Exploring a minibinder's interface with an NTF2-related export protein

The target is NTF2-related export protein 2-like, from Pancrustacea.

Target sequence: MSVLELKDDKSLNTEATVTAQEFVKKFYEVLDKRRHTLSKLYLDTGTLVWNGNSVTGADAIQAFLETLPTSEHTVICVDAQAVSSAAVDAQTTVLIVVSGQVRLKNTTRSFQQHFMLTAQERKWKVVTDCFRFQELVS

Starting minibinder sequence: MIIFELKKDEKGLLIPVPVEEKDADRIYSEIAKAGDDFFARLYHLYRQNGKLYLSFAPIKKYNGKIYLIIGSRELKEQ

Computed backbone of the complex, before any changes:
């Protein structure tokens, strides 16, 4: 196998990062302030793993998150990468990692969250969402 | 750490399906030994509360299948 072509990874990462920053801002605004509309951000078949608890389906994910206390997320870092089209055919896909802090009632906790997004009908939708509190990371 | 296999649904959309827990450690170990057949290599190194963490979500082909591996770990500094 020949040496892989050097691509402008900075440019590709910049585009994915801008997309991710815009999506993440919207995601936490909806989650924190308009949680009853959150299912619109997920694919119908989307999945959430919340501290090891799996939930499948946009409506089920919203219902689960609505059982949790009101939150205020503060994003500290966002990083993102576009997924190679070879892996996902015609599906446009971005991976995102978020680290930050969330205030829940009287407690502030560090968290990390991963998103796999795909473009559907000209909108970004969550295919997979994995959330963990930082202290649960060994 | 959670491992998904990307599978096509009946509409042709790739969706992540969790790998069963009994298989996860074996699959991760085998993928870690495999070569660099990455479709994405999202690794994020950050410091929080005085500790160093690596957060990751690579997408990698192994043995004819495509896996998404999501996890995070504290890195011990030397």

None of these binders has been made or tested, so every structure and every effect on binding is a prediction.

1. The first mutant carries R73Y, which is predicted to be neutral. In the binder's fifth strand, R73 only grazes target V137, and tyrosine makes similarly faint contact with target V137 and S138. Neither side chain engages this end of the target closely, which may be why trading a charge for an aromatic ring matters so little. The starting sequence remains the working design.

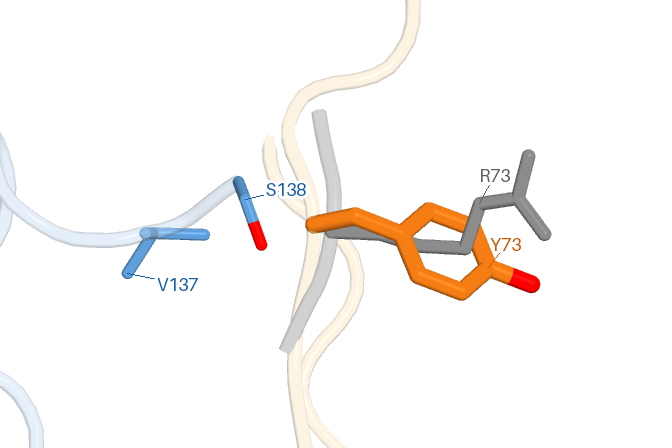
R73Y beside target V137 and S138, with the old side chain in gray, the new one in orange and target residues in blue. The close-ups each come from a single predicted structure, whose polar contacts are dashed; the description keeps to bonds found in a majority of the models.

2. Together, K8R and F56V are expected to leave binding about the same. In the first strand, arginine keeps the positive charge of lysine and its salt bridge to target D89. In the fourth, position 56 loses its backbone hydrogen bond to target H114, and elsewhere binder L42 loses one to target Q81. These losses carry no evident net cost, and the working design is unchanged.

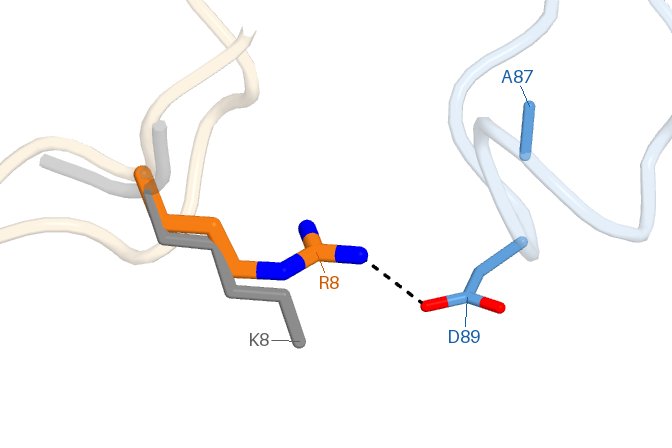
K8R shown with target A87 and D89.

3. Y46H is predicted to strengthen binding. In the third strand, tyrosine rests on target S99 and hydrogen-bonds to target Q112 and Q134. Histidine keeps the bond to Q112 and lies against that residue, while binder Q48 switches its hydrogen bond from target S110 to Q134. Binder S55 also gives up a bond to target H114, so extra hydrogen bonding is an unlikely explanation. A smaller side chain may simply fit this polar patch better. The working design now carries H46.

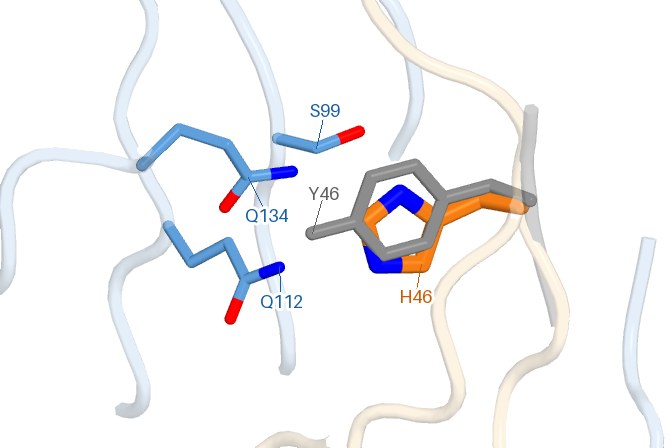
Y46H among target S99, Q112 and Q134.

4. The mutant combining F56R and R73Q is predicted to bind worse. Glutamine at 73 skims target V137 just as arginine does. Position 56 loses its backbone bond to target H114, but the same loss accompanies F56V in the neutral mutant 2. The new charge at 56, or the broken bond between binder Q48 and target Q134, could contribute, though the contacts do not settle the cause. Neither substitution is kept.

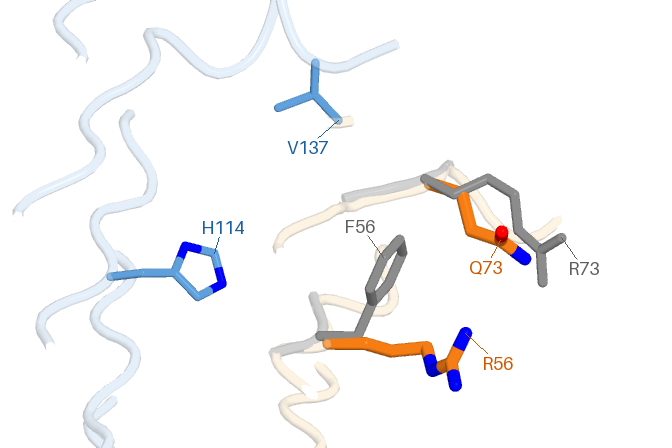
F56R and R73Q with target H114 and V137.

5. Pairing K8I with H44Q is predicted to boost binding. Isoleucine gives up the salt bridge to target D89 and instead nestles against V88 and D89 in that target loop. In the third strand, glutamine preserves histidine's contacts with target D79 and V97, including the hydrogen bond to D79. It also reaches target C77 and adds bonds to target S99 and the V97 backbone. A flexible amide that both donates and accepts hydrogen bonds plausibly suits this site, although either substitution could supply the gain. Both enter the working design.

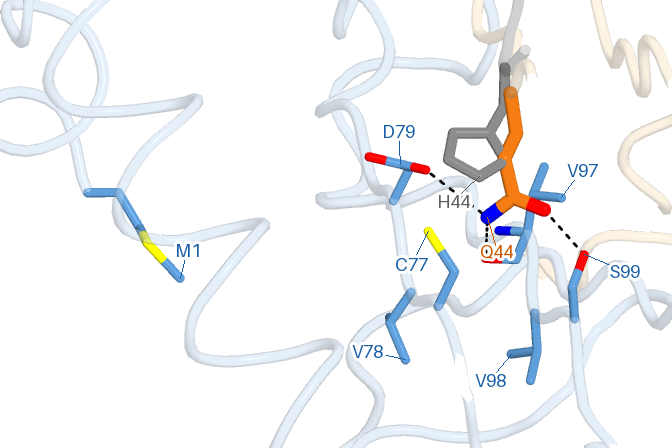
H44Q with target residues including C77, D79, V97 and S99.

6. L13G with A40V is expected to hurt. In the second strand, L13 leans on target L43 and T45, whereas glycine has no side chain and merely brushes target Q91. Valine at 40 extends alanine's contact with target V83 to Q81 and L95, but neighboring binder F39 loses its backbone pairing with target S84. Lost hydrophobic contact and crowding of the third strand are both possible causes. The pair is set aside.

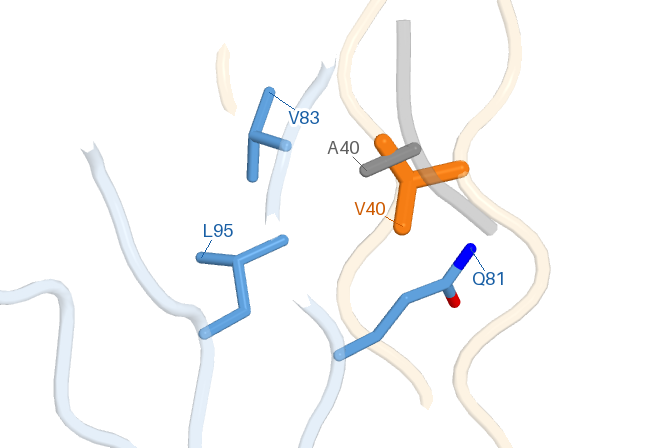
A40V next to target Q81, V83 and L95.

7. The substitutions P16M and L68Q are together predicted to weaken binding. Proline in the second strand sits against target V127 and T128, and methionine trades V127 for target M116. In the fifth strand, leucine's packing against target M116 and T128 dwindles to glancing contact with glutamine. Losing a rigid ring and making a hydrophobic contact polar could each be costly, so the blame cannot be divided. The working design keeps P16 and L68.

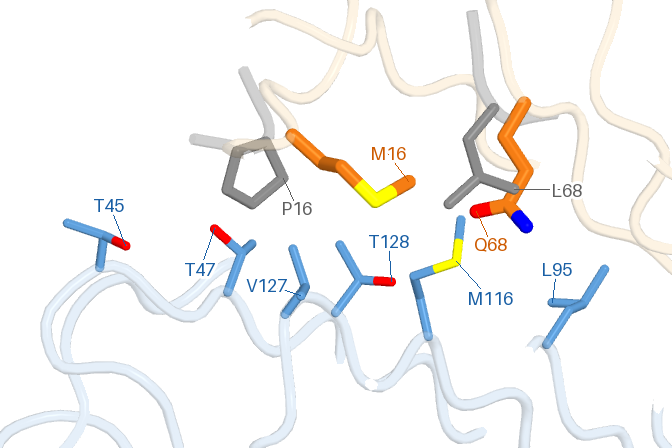
P16M and L68Q with target residues including M116, V127 and T128.

8. On its own, P16I is predicted to diminish binding sharply. Proline contacts target V127 and T128, but the mutant cannot be placed reliably on the target, so its new contacts are unknown. Since isoleucine is also nonpolar, the result suggests that proline's compact shape or its restraint on the backbone matters more than hydrophobicity alone. P16 stays.

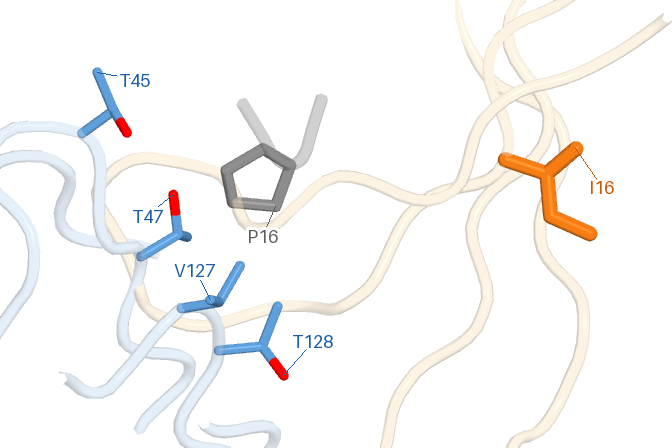
P16I laid onto the earlier design's pose, near target T45, T47, V127 and T128.

9. A mutant with L14E and R73N is predicted to bind far worse. In the second strand, L14 touches target V88, T118 and V127 and bonds through its backbone to target T45, while binder R73 hardly reaches the target. No dependable bound arrangement emerges for the mutant. A carboxylate in leucine's largely nonpolar niche is the likelier problem, given the tolerance of R73Y, but L14E is not tested alone. Both substitutions are dropped.

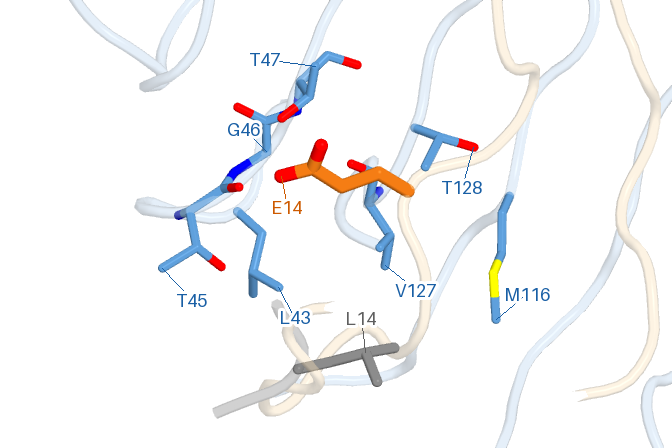
L14E overlaid on the earlier design's pose, with target residues including L43, T45 and V127.

10. H46V together with I59V is predicted to be beneficial. In the current working design, H46 lies against target I76 and S99, and valine retains only S99. In the fourth strand, V59 meets target V83 and L95 just as isoleucine does. Binder Q44 gains a hydrogen bond to the backbone of target C77, while the binder's Q48 backbone and Y53 lose bonds to target Q134. Smaller side chains may let the strands settle more comfortably, though the contacts single out neither substitution. Both are carried forward.

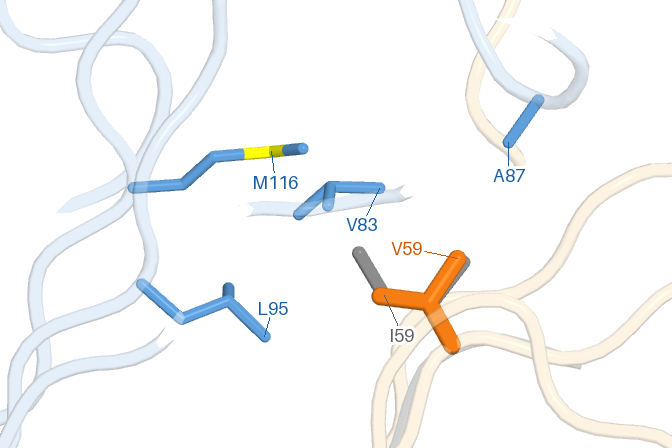
I59V with target V83, A87, L95 and M116.

11. Combining L42F and I70L is predicted to be strongly deleterious. In the third strand, L42 spans the target segments D79 to Q81 and L95 to V97. Phenylalanine, despite its greater size, loses contact with target A80, L95 and I96. Leucine at 70 keeps isoleucine's partners, target H114 and C130. This points toward a poor fit for the flat ring at 42, without excluding an effect of altered branching at 70. The working design is unchanged.

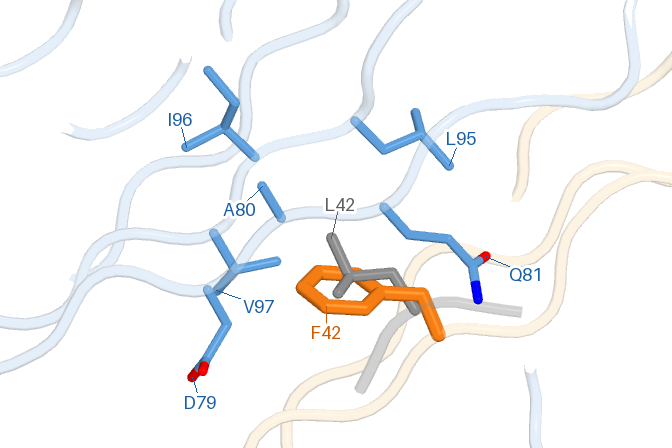
L42F against target D79 to Q81 and L95 to V97.

12. P16E is expected to hurt binding greatly. It replaces the ring that rests on target V127 and T128 with a flexible, charged chain, and the mutant's placement is too uncertain for contacts to be read. With methionine, isoleucine and glutamate all appearing in poorer mutants, the simplest inference is that this position depends on proline's geometry. Proline is retained.

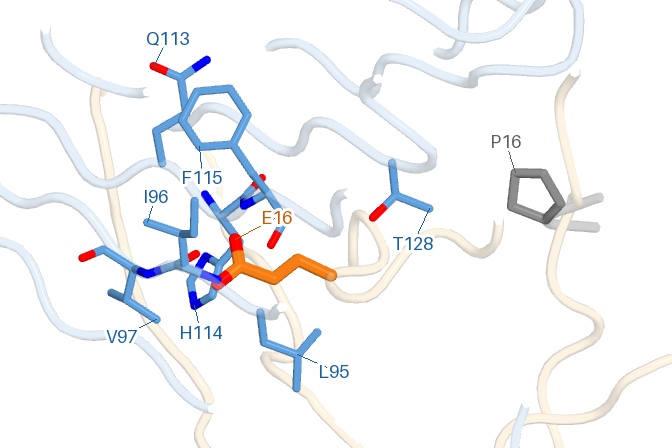
P16E superimposed on the earlier design's pose, with target residues including L95, H114 and T128.

13. A40L plus R41H is predicted to diminish binding. Leucine finds no partner beyond target V83, which alanine already touches, and position 41 loses its backbone hydrogen bond to target Q81. The backbone pairing of binder F39 with target S84 also disappears, as does the bond from binder G12 to target Q91. Added bulk at 40 may disturb how this strand lies on the target, although R41H could contribute. Neither is adopted.

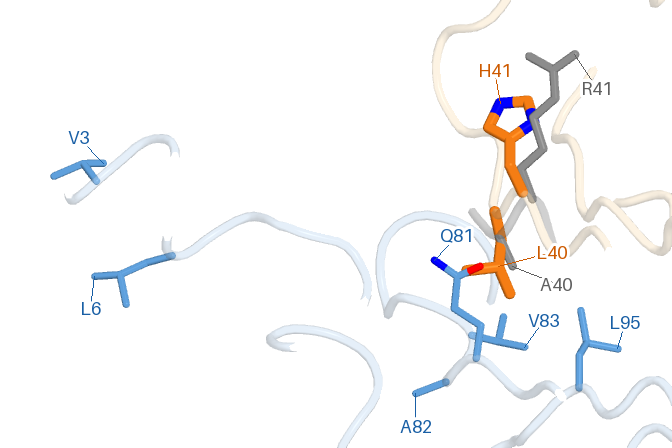
A40L and R41H with target residues including Q81, A82, V83 and L95.

14. The single substitution I70S is predicted to weaken binding severely. In the fifth strand, isoleucine lies against target H114 and C130. Serine hydrogen-bonds to H114 and touches target T128, but the binder shifts, and its first-strand residues I2 and F4 also lose contact with target C130. A new hydrogen bond apparently cannot replace the nonpolar bulk that supports this cluster. The working design keeps I70.

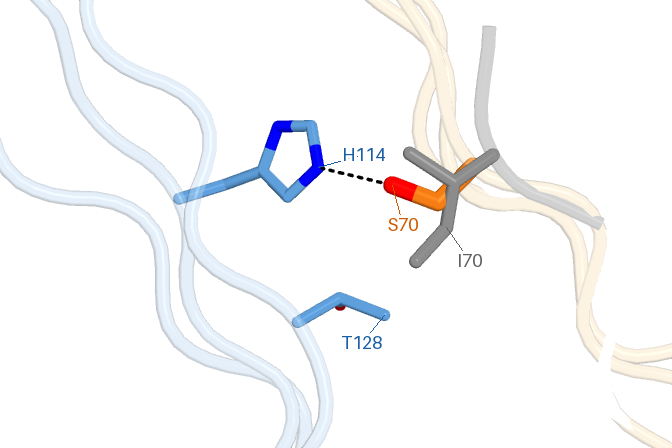
I70S with target H114 and T128, the old binder laid onto the new pose.

15. With L42M and Y53R, the binder is predicted to bind worse. Methionine keeps most of leucine's partners and gains a backbone bond to target Q81, but no longer reaches target I96. In the fourth strand, tyrosine rests against target Q134 and V137, whereas arginine leaves V137, touches target Q112 and hydrogen-bonds to Q134. The new polar contacts may not repay the lost fit of the branched leucine or the aromatic ring. This pair is discarded.

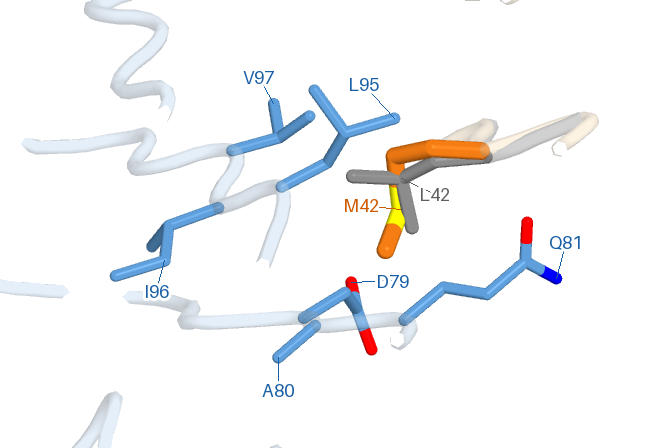
L42M alongside target D79 to Q81 and L95 to V97.

16. A40N and Q48E are jointly predicted to be deleterious. Asparagine keeps contact with target V83 and adds a hydrogen bond to target Q81, yet binder F39 again loses its pairing with target S84. At the other end of the third strand, Q48 bonds to target Q134 and the G100 backbone, and glutamate exchanges both for target S110. A carboxylate cannot donate hydrogen bonds as an amide does, which may explain the switch. Either substitution could account for the decline, and neither is kept.

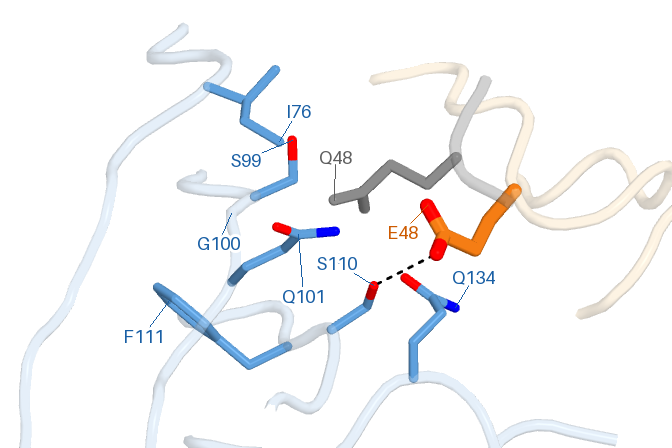
Q48E with target residues including G100, S110 and Q134.

17. Tried alone, A40V is predicted to weaken binding. Valine again touches target Q81 and L95 as well as V83, but contacts farther away rearrange, with binder F4 leaving target T47 and binder I8 leaving target V88. Here the cost can be assigned to position 40. Even a modest increase in size seems to alter how the binder sits, consistent with the leucine and asparagine mutants. Alanine stays.

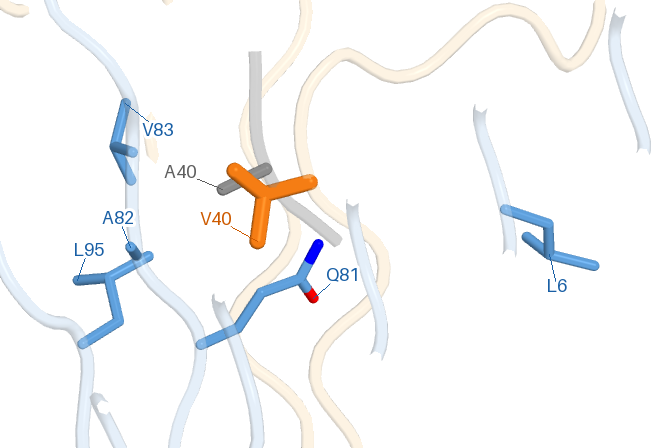
A40V near target L6, Q81, A82, V83 and L95.

18. The mutant bearing I15T and L42T is predicted to bind much worse. In the second strand, isoleucine touches target T45, while threonine finds no lasting partner. Threonine at 42 keeps target A80, L95 and V97 and gains a backbone bond to target Q81, but loses leucine's packing against target D79, Q81 and I96. Binder L13 and L14 also lose their hold on target T45. Reduced hydrophobic contact at either site could explain the result, and both substitutions are rejected.

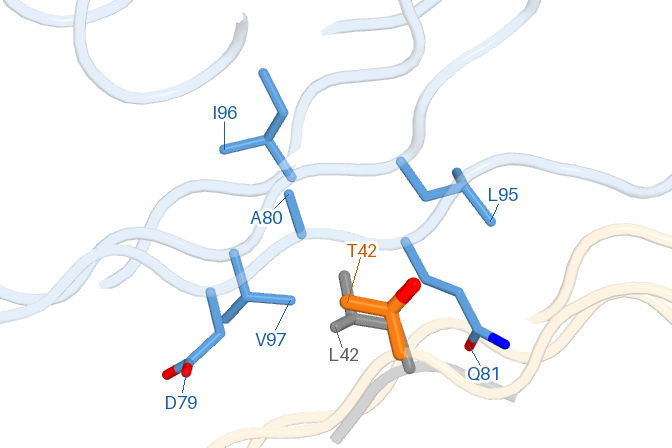
L42T facing target D79 to Q81 and L95 to V97.

The best design overall is mutant 10, which differs from the start by K8I, H44Q, Y46V and I59V. It is predicted to bind far better than the starting design, and its interface is modelled with confidence.

Final sequence: MIIFELKIDEKGLLIPVPVEEKDADRIYSEIAKAGDDFFARLYQLVRQNGKLYLSFAPVKKYNGKIYLIIGSRELKEQ

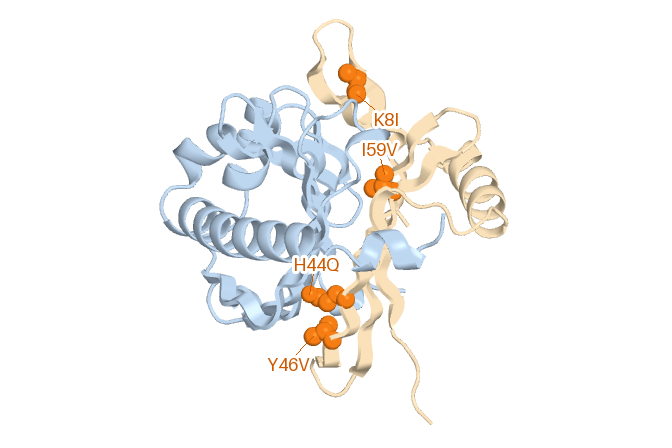
The whole final complex, with the target in pale blue, the binder in pale orange and side chains that differ from the start as orange spheres.

The predictions favor a binder whose third strand lies closely along the target's sheet. Binder F39 pairs with the backbone of target S84, a small alanine at 40 faces target V83, and leucine at 42 bridges the target strands around A80 and I96. Farther along, the preference is for amides at 44 and 48, the former bonding to target D79, S99 and nearby backbone, the latter to target G100 and Q134. Between them, position 46 does better with something smaller than tyrosine.

The other favored contacts are mostly made by nonpolar side chains: binder I70, I2 and F4 around target C130, and binder P16 and L14 beside target V127. Support for binder I8, L13, L14, L42, Q44, V46, Q48, V59 and L68 comes from paired substitutions, so their individual contributions are less certain. Position 73 hardly engages the target and shows no sign of offering a gain.

The predictions argue against replacing P16, enlarging A40, reshaping L42, or putting polar side chains at binder positions 14, 68 and 70. On this target, they generally favor preserving a close fit over adding a hydrogen bond or extra bulk at its expense.